Interviewer: The target is a nuclear transport factor 2 family protein from Mucilaginibacter, with the sequence MRKTLYLFTVVALLAACKSGTPTSGSTAAKADSVVMPYKASYSSSFAISDNSKNEQAVLQSYKDWEDGKLGNAAAYFADTIAFDFSNGARHKMARDSFVKFSQKFRDSLSSSKIDMISVVNLHATDKNEDWVSVWYKQTDTHKDGKIDSSLYNDVNHMKGGKIDYWTSLRQALKPAK

The starting minibinder is MDWRKYTEEDLKKADPEDIIDLIILALRADKDDPETRQWIQTAIRVLREKSDDKESKDAVVFASMMLNSN

A model of the two together, with the target as the first chain:
């Protein structure tokens, strides 16, 4: 890590002034460089991606959840999916088990509505890996009529057009007082 | 089915598949409630002790994921 302030000296200013000849090659574009106080452990080299098939696969997974019909999950989930526990350990589960338990959980709700807020396709250029990040609000209506809402940010790792790893952050919404 | 009426001793007597169903019911009820979370963690521990089959291991992972999704 270097401190900022690439001192670009205008030393050539005097030479240029003598003859009026500009200092061409050191223009420098020598705009000051922005020094980052951290180096990311995974990647800092992301580009926006155009992979519409990845985006469709991810969005279809939320639509199927909203519709309560998870039977087509092989179209967007890898055979084995991974996620992280709060202790930092990564765990794996067979897609078919995840779908079975998710369907049981979904069936216990009267409805689940997803308001999709934002979707970003990303490519980690230094890792050659694809991600889809989504922000959404989920409102669940329970069989007893209780309603709860949460904001979510999910980050989905894509491989072969399917989700093989994801993380989810949730903020439960409370009624205003 | 009222999962709240199941004690740890009741869970030790139950079939693993029934424990899984009770865990899913508790997760639906109020996974943010501390008492509910503690009950689910107890049920996970009992399930893990009773069965090493793939469905039970995957159910433990699923329930843990749902508890740790914030």
């Amino acid at each position: 890590m270097r401190k900022t302030l690439y001192l670009f000296t205008v030393v050539a200013l005097l030479a240029a002034c003598k003859s009026g000849t500009p200092t061409s090659g050191s223009t420098a574009a020598k705009a000051d460089s922005v020094v980052m106080p951290y180096k990311a452990s995974y990647s800092s080299s992301f580009a926006i991606s155009d992979n519409s098939k990845n985006e469709q696969a991810v969005l279809q997974s939320y639509k199927d959840w909203e519709d309560g019909k998870l039977g087509n999950a092989a179209a967007y989930f890898a055979d084995t999916i991974a996620f992280d526990f709060s202790n930092g350990a990564r765990h794996k589960m067979a897609r078919d088990s995840f779908v079975k338990f998710s369907q049981k959980f979904r069936d216990s709700l009267s409805s689940s509505k997803i308001d999709m807020i934002s979707v970003v396709n990303l490519h980690a250029t230094d890792k050659n890996e694809d991600w889809v990040s989504v922000w959404y609000k989920q409102t669940d209506t329970h069989k007893d009529g209780k309603i709860d809402s949460s904001l979510y940010n999910d980050v989905n790792h894509m491989k072969g057009g399917k989700i093989d790893y994801w993380t989810s952050l949730r903020q439960a919404l409370k009624p205003a007082k | 089915m009222d999962w709240r009426k199941y004690t740890e001793e009741d869970l030790k007597k139950a079939d693993p598949e029934d424990i899984i169903d009770l865990i899913i019911l508790a997760l639906r009820a109020d996974k943010d409630d501390p008492e509910t979370r503690q009950w689910i963690q107890t049920a996970i521990r009992v399930l893990r002790e009773k069965s090493d089959d793939k469905e039970s291991k995957d159910a433990v992972v699923f329930a843990s994921m749902m508890l740790n999704s914030n």

Designer: All structures and binding outcomes here are computed predictions, not measurements.

Interviewer: Binder Asp58, in helix 4, touches target Met93 and hydrogen-bonds to Ser97. How would you characterise Asp58Ala?

Designer: Predicted binding is impaired, so the starting design remains the baseline. No reliable binding arrangement emerges. Alanine cannot make that side-chain hydrogen bond, which may explain the loss.

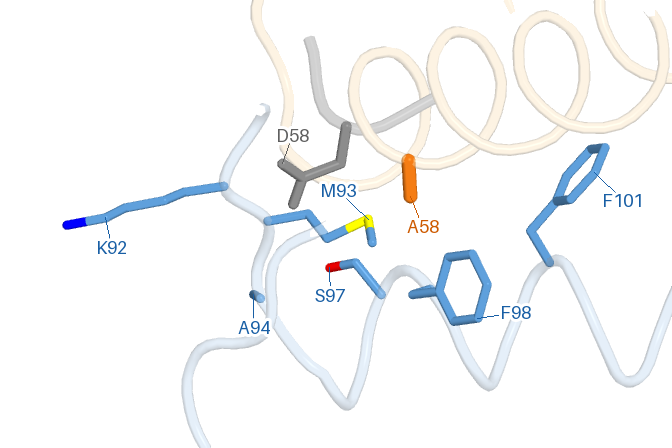
Asp58Ala near target Met93 and Ser97, with the old side chain gray, the new one orange and target residues blue. Here and below, any dashes link polar atoms that lie close in one sampled model; the description keeps to bonds found in a majority of the models.

Interviewer: Binder Phe62, also in helix 4, sits against target Met93, Phe98, Phe101 and Ser102. Which way does Asp58Glu+Phe62Tyr shift predicted affinity?

Designer: Neither way; predicted affinity is about unchanged, and the baseline stays. The binder shifts, with Glu58 still bonding to target Ser97. Tyr62 keeps the ring's contacts and hydrogen-bonds to Ser102. Preserving an acid and an aromatic ring seems to be tolerated.

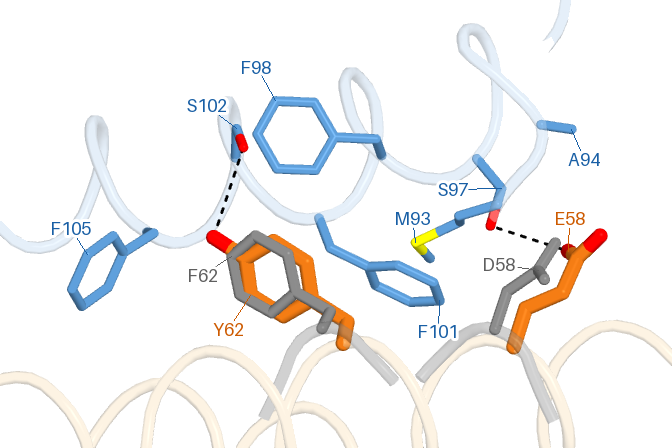
Asp58Glu+Phe62Tyr beside target Met93, Ser97, Phe98, Phe101 and Ser102.

Interviewer: At those same positions, would Asp58Asn+Phe62Asn be expected to raise or lower binding?

Designer: It is predicted to lower it sharply, so we discard it. The mutant has no convincing placement. A small polar amide probably suits the target's hydrophobic patch poorly, though losing the charge at 58 may also matter.

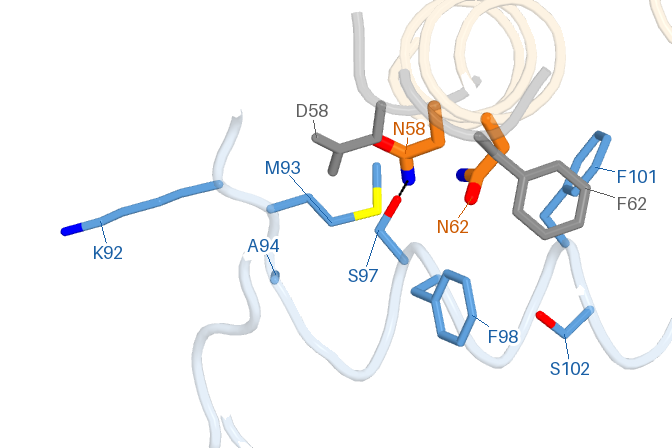
Asp58Asn+Phe62Asn with target Met93, Ser97, Phe98 and Phe101.

Interviewer: Binder loop residue Asp32 forms a salt bridge with target Arg170, while Met65 in helix 4 contacts target Phe83, Phe98 and Trp166. Keep or cut Asp32Asn+Asp58Tyr+Met65Lys?

Designer: Cut; predicted binding worsens. The complex is too uncertain to assign contacts. Lysine would bring charge into an aromatic cluster, but two acids also disappear, so the blame cannot be separated.

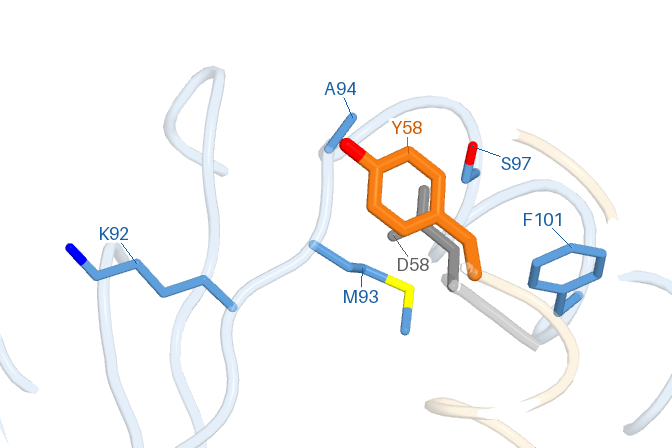
Asp58Tyr near target Met93, Ser97 and Phe101.

Interviewer: In binder helix 4, Ala59 touches target Phe101 and Asn68 hydrogen-bonds to target Ser86. True or false: Ala59Ile+Asn68Asp is predicted to favor binding.

Designer: True, and this becomes the baseline. Ile59 stays against Phe101, while Asp68 contacts target Phe85 and bonds to both Ser86's side chain and its backbone. The binder moves, taking its Lys31 and Asp32 away from target Arg170. A larger hydrophobic surface and a stronger hydrogen-bond acceptor could each contribute.

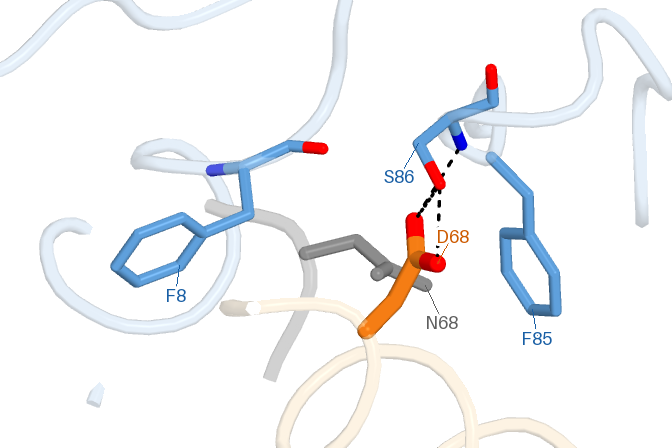
Asn68Asp beside target Phe85 and Ser86.

Interviewer: Binder Asp32 now has no stable partner, Ile59 meets target Phe101, and Ser69, in the tail, grazes target Phe8. What is the outcome of Asp32Arg+Ile59Ala+Ser69Arg?

Designer: Essentially unchanged binding is predicted, so the baseline holds. Arg32 reaches target Ala172, and Arg69 lies against target Tyr152 and Trp166 and bonds to Ser168. Ala59 still touches Phe101, but the binder shifts and its Asp58 and Phe62 leave target Met93. Gains and losses may cancel.

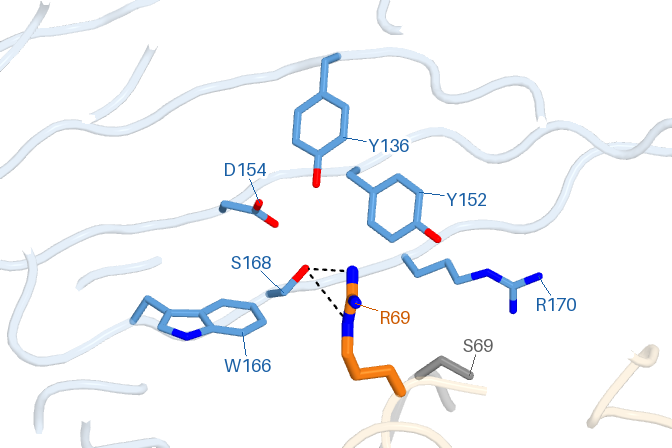
Ser69Arg near target Tyr152, Trp166 and Ser168, with the old binder overlaid on the new pose.

Interviewer: In binder helix 4, Val61 rests on target Met93, and Met65 on Phe83 and Phe85. Where does Val61Trp+Met65Val send computed affinity?

Designer: Downward; predicted affinity drops steeply, and we reject it. No dependable docking emerges. Tryptophan may crowd the target's strands, while valine may be too short to fill methionine's space.

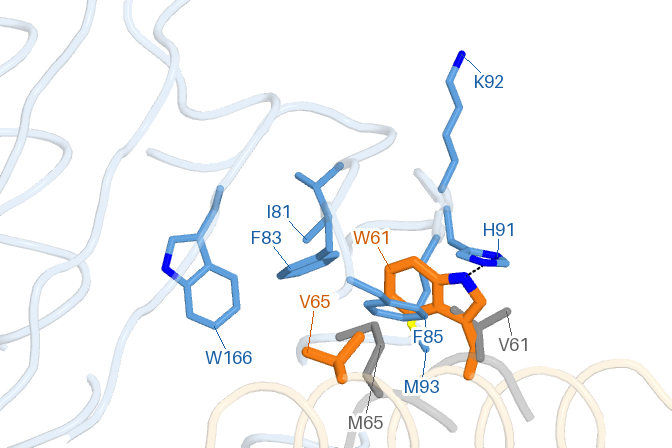
Val61Trp+Met65Val with target Phe83, Phe85 and Met93.

Interviewer: Binder Ile24, in helix 2, contacts target Phe101 and Lys104, and Ile59 shares that Phe101. Is Ile24Asn+Ile59Ala predicted to raise or lower binding?

Designer: Lower it, most likely, so both isoleucines stay. Asn24 only brushes its partners. Ala59 still reaches Phe101, but binder Ile20 and Glu55 lose contact with it. Thinner hydrophobic cover around that ring is a plausible cause.

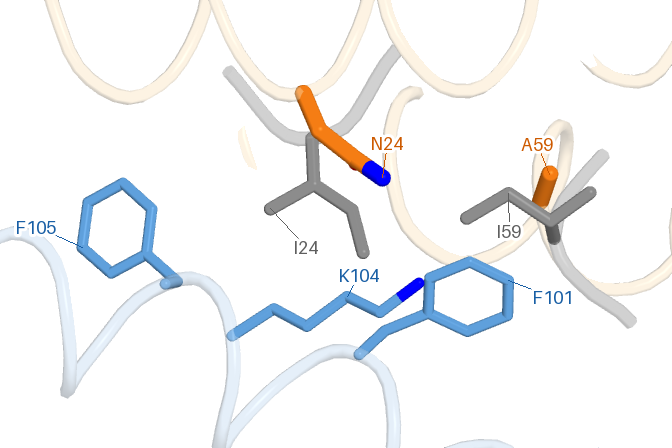
Ile24Asn+Ile59Ala around target Phe101 and Lys104.

Interviewer: Binder Arg28, in helix 2, touches target Phe105 and Ser108. Glu55, in helix 4, touches target Phe101 and forms a salt bridge with Lys100. Your call on Arg28Ile+Glu55Gln?

Designer: Indifferent; predicted binding is flat, and the baseline stays. Ile28 keeps both contacts, and Gln55 hydrogen-bonds to Lys100 but leaves Phe101. Either neither charge is essential, or the mutations offset each other.

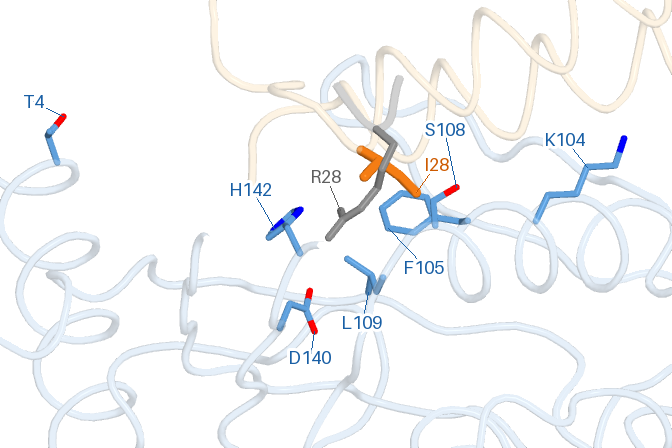
Arg28Ile beside target Phe105 and Ser108.

Interviewer: Binder Val61 lies against target Met93. True or false: Val61Glu is expected to favor binding.

Designer: False; it is predicted to disfavor binding, so valine stays. Glu61 hydrogen-bonds to target His91, but the binder shifts, its Ile20 and Ile24 leaving target Phe101 and its Asp58 leaving Met93. The new polar contact apparently cannot repay the lost packing.

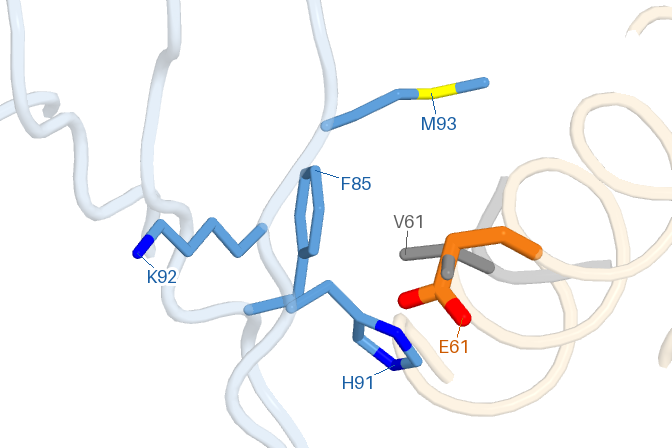
Val61Glu near target His91 and Met93.

Interviewer: Binder Arg28 contacts target Phe105 and Ser108, Asp32 lacks a steady partner, and Ser69 skims target Phe8. How does Arg28Ala+Asp32Arg+Ser69Arg fare?

Designer: Predicted binding improves, giving a new baseline. The binder repositions, with Ala28 still on Phe105 and Arg69 touching target Tyr152 and bonding to Ser168. Arg32 sits near target Arg170, a like charge that hardly explains a gain. Both arginines appeared in an earlier neutral mutant, so trimming residue 28 or retaining Ile59 may make the difference.

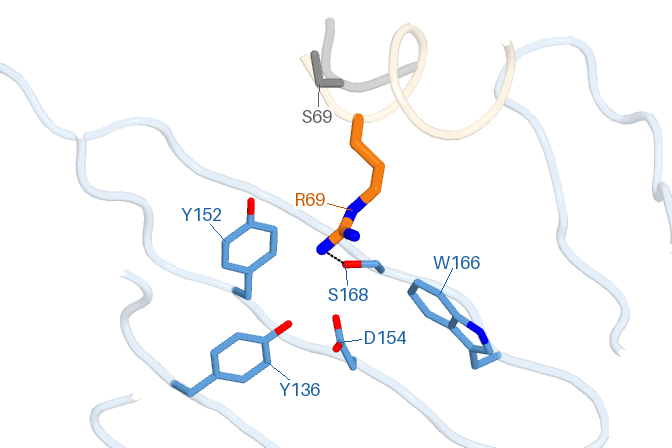
Ser69Arg near target Tyr152 and Ser168, with the old binder superimposed on the new pose.

Interviewer: Binder Met66, in helix 4, touches target Phe105. Which way does Met66Phe move modelled affinity?

Designer: Upward; predicted affinity rises, and this mutant becomes the baseline. Phe66 meets the same Phe105, while binder Asp68 regains contact with target Phe85 and Arg69 settles against target Ser168. This single mutation suggests that a broad, rigid ring fits Phe105 better than flexible methionine does.

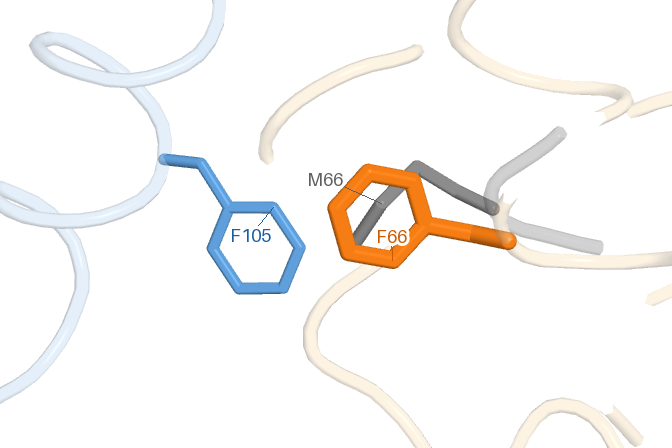
Met66Phe beside target Phe105.

Interviewer: Binder Ala28 touches target Phe105, and Lys54, in helix 4, only skirts target Ala94. Would Ala28Val+Lys54Glu be expected to raise or lower binding?

Designer: Raise it, most likely, so both join the baseline. Val28 reaches target Ser108 as well as Phe105, while Glu54 has no consistent partner. Binder Lys31 gains a salt bridge to target Asp148, and Asp58 bonds to Ala94's backbone. Valine may fill its space better, though an indirect effect of the charge reversal is also possible.

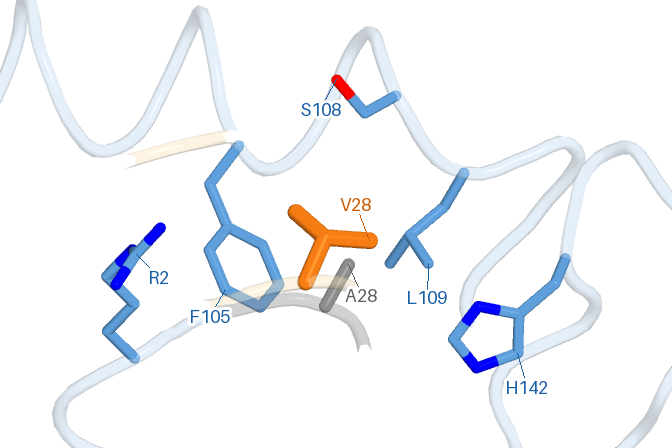
Ala28Val next to target Phe105 and Ser108.

Interviewer: Binder Glu55 pairs with target Lys100 and touches Phe101. Met65 contacts target Phe83, Phe85, Phe98 and Trp166, and its backbone bonds to Tyr6. Keep or cut Glu55Asn+Met65Val?

Designer: Cut; predicted binding is far worse. Asn55 makes only a hydrogen bond to Lys100, and Val65 loses Phe98 and Tyr6. The other Met65Val mutant also fell steeply, and neutralising residue 55 with glutamine was tolerated earlier. That points toward methionine's reach, though Met65Val never appears alone.

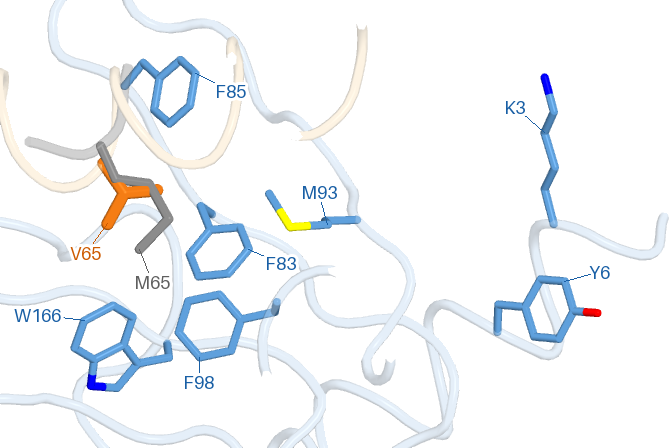
Met65Val among target Tyr6, Phe83, Phe85, Phe98 and Trp166.

Interviewer: Binder Glu55 has that Lys100 salt bridge, Asp68 hydrogen-bonds to target Ser86, and Arg69 contacts target Tyr6, Tyr152 and Arg170. True or false: Glu55Phe+Asp68Ile+Arg69Phe is expected to favor binding.

Designer: False; it is predicted to disfavor binding strongly, and the baseline stands. No trustworthy complex emerges. The hydrophobic replacements cannot form the salt bridge or the Ser86 side-chain bonds, which probably matters, but their individual effects are unresolved.

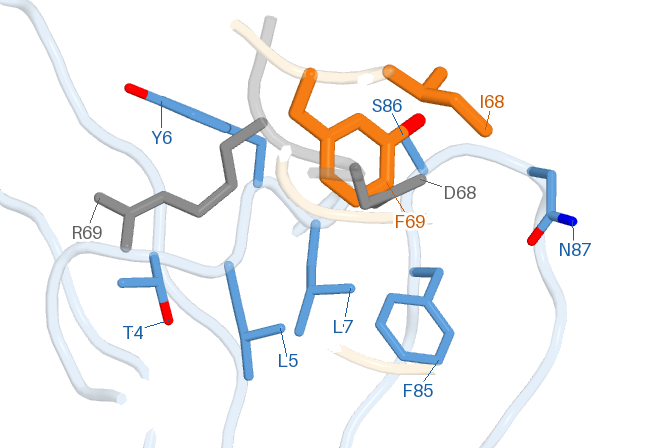
Asp68Ile+Arg69Phe near target Tyr6, Phe85 and Ser86.

Interviewer: Which design comes out best overall?

Designer: The one carrying Arg28Val+Asp32Arg+Lys54Glu+Ala59Ile+Met66Phe+Asn68Asp+Ser69Arg. It is predicted to bind far better than the start, with a confidently modelled interface. Its sequence is MDWRKYTEEDLKKADPEDIIDLIILALVADKRDPETRQWIQTAIRVLREKSDDEESKDIVVFASMFLDRN

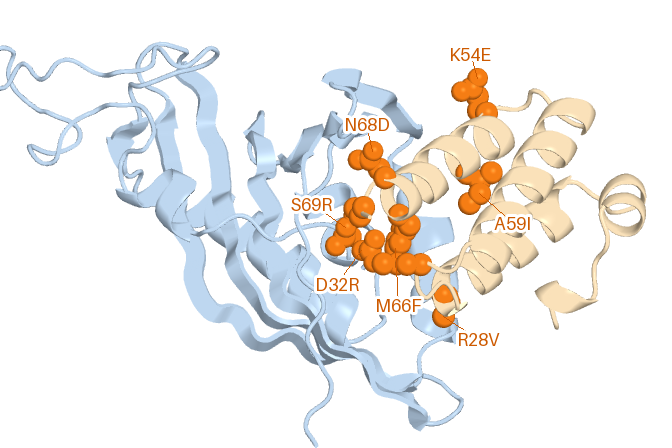
The final complex, with the target pale blue, the binder pale orange and side chains that differ from the start as orange spheres.

Interviewer: What does this target want from a binder?

Designer: The predictions favor hydrophobic packing from helices 2 and 4. Binder Ile20, Ile24 and Ile59 cover target Phe101, while Leu27, Val28 and Phe66 meet Phe105. Position 62 suits an aromatic ring against target Met93, Phe98 and Phe101. Position 61 suits compact valine, and 65 a long, flexible methionine reaching among target Phe83, Phe85, Phe98 and Trp166.

Around that core, they favor polar partners: an acid at binder 58 for target Ser97, aspartate at 68 for Ser86, and glutamate or glutamine at 55 for Lys100. Arginine at 69, near target Tyr152, accompanies a gain but is not shown to cause it.

They argue against alanine at 58 and glutamate at 61. With less certainty, because the mutations came in groups, they also disfavor asparagine at 24 or 62, tryptophan at 61, valine or lysine at 65, and hydrophobic replacements across the polar rim.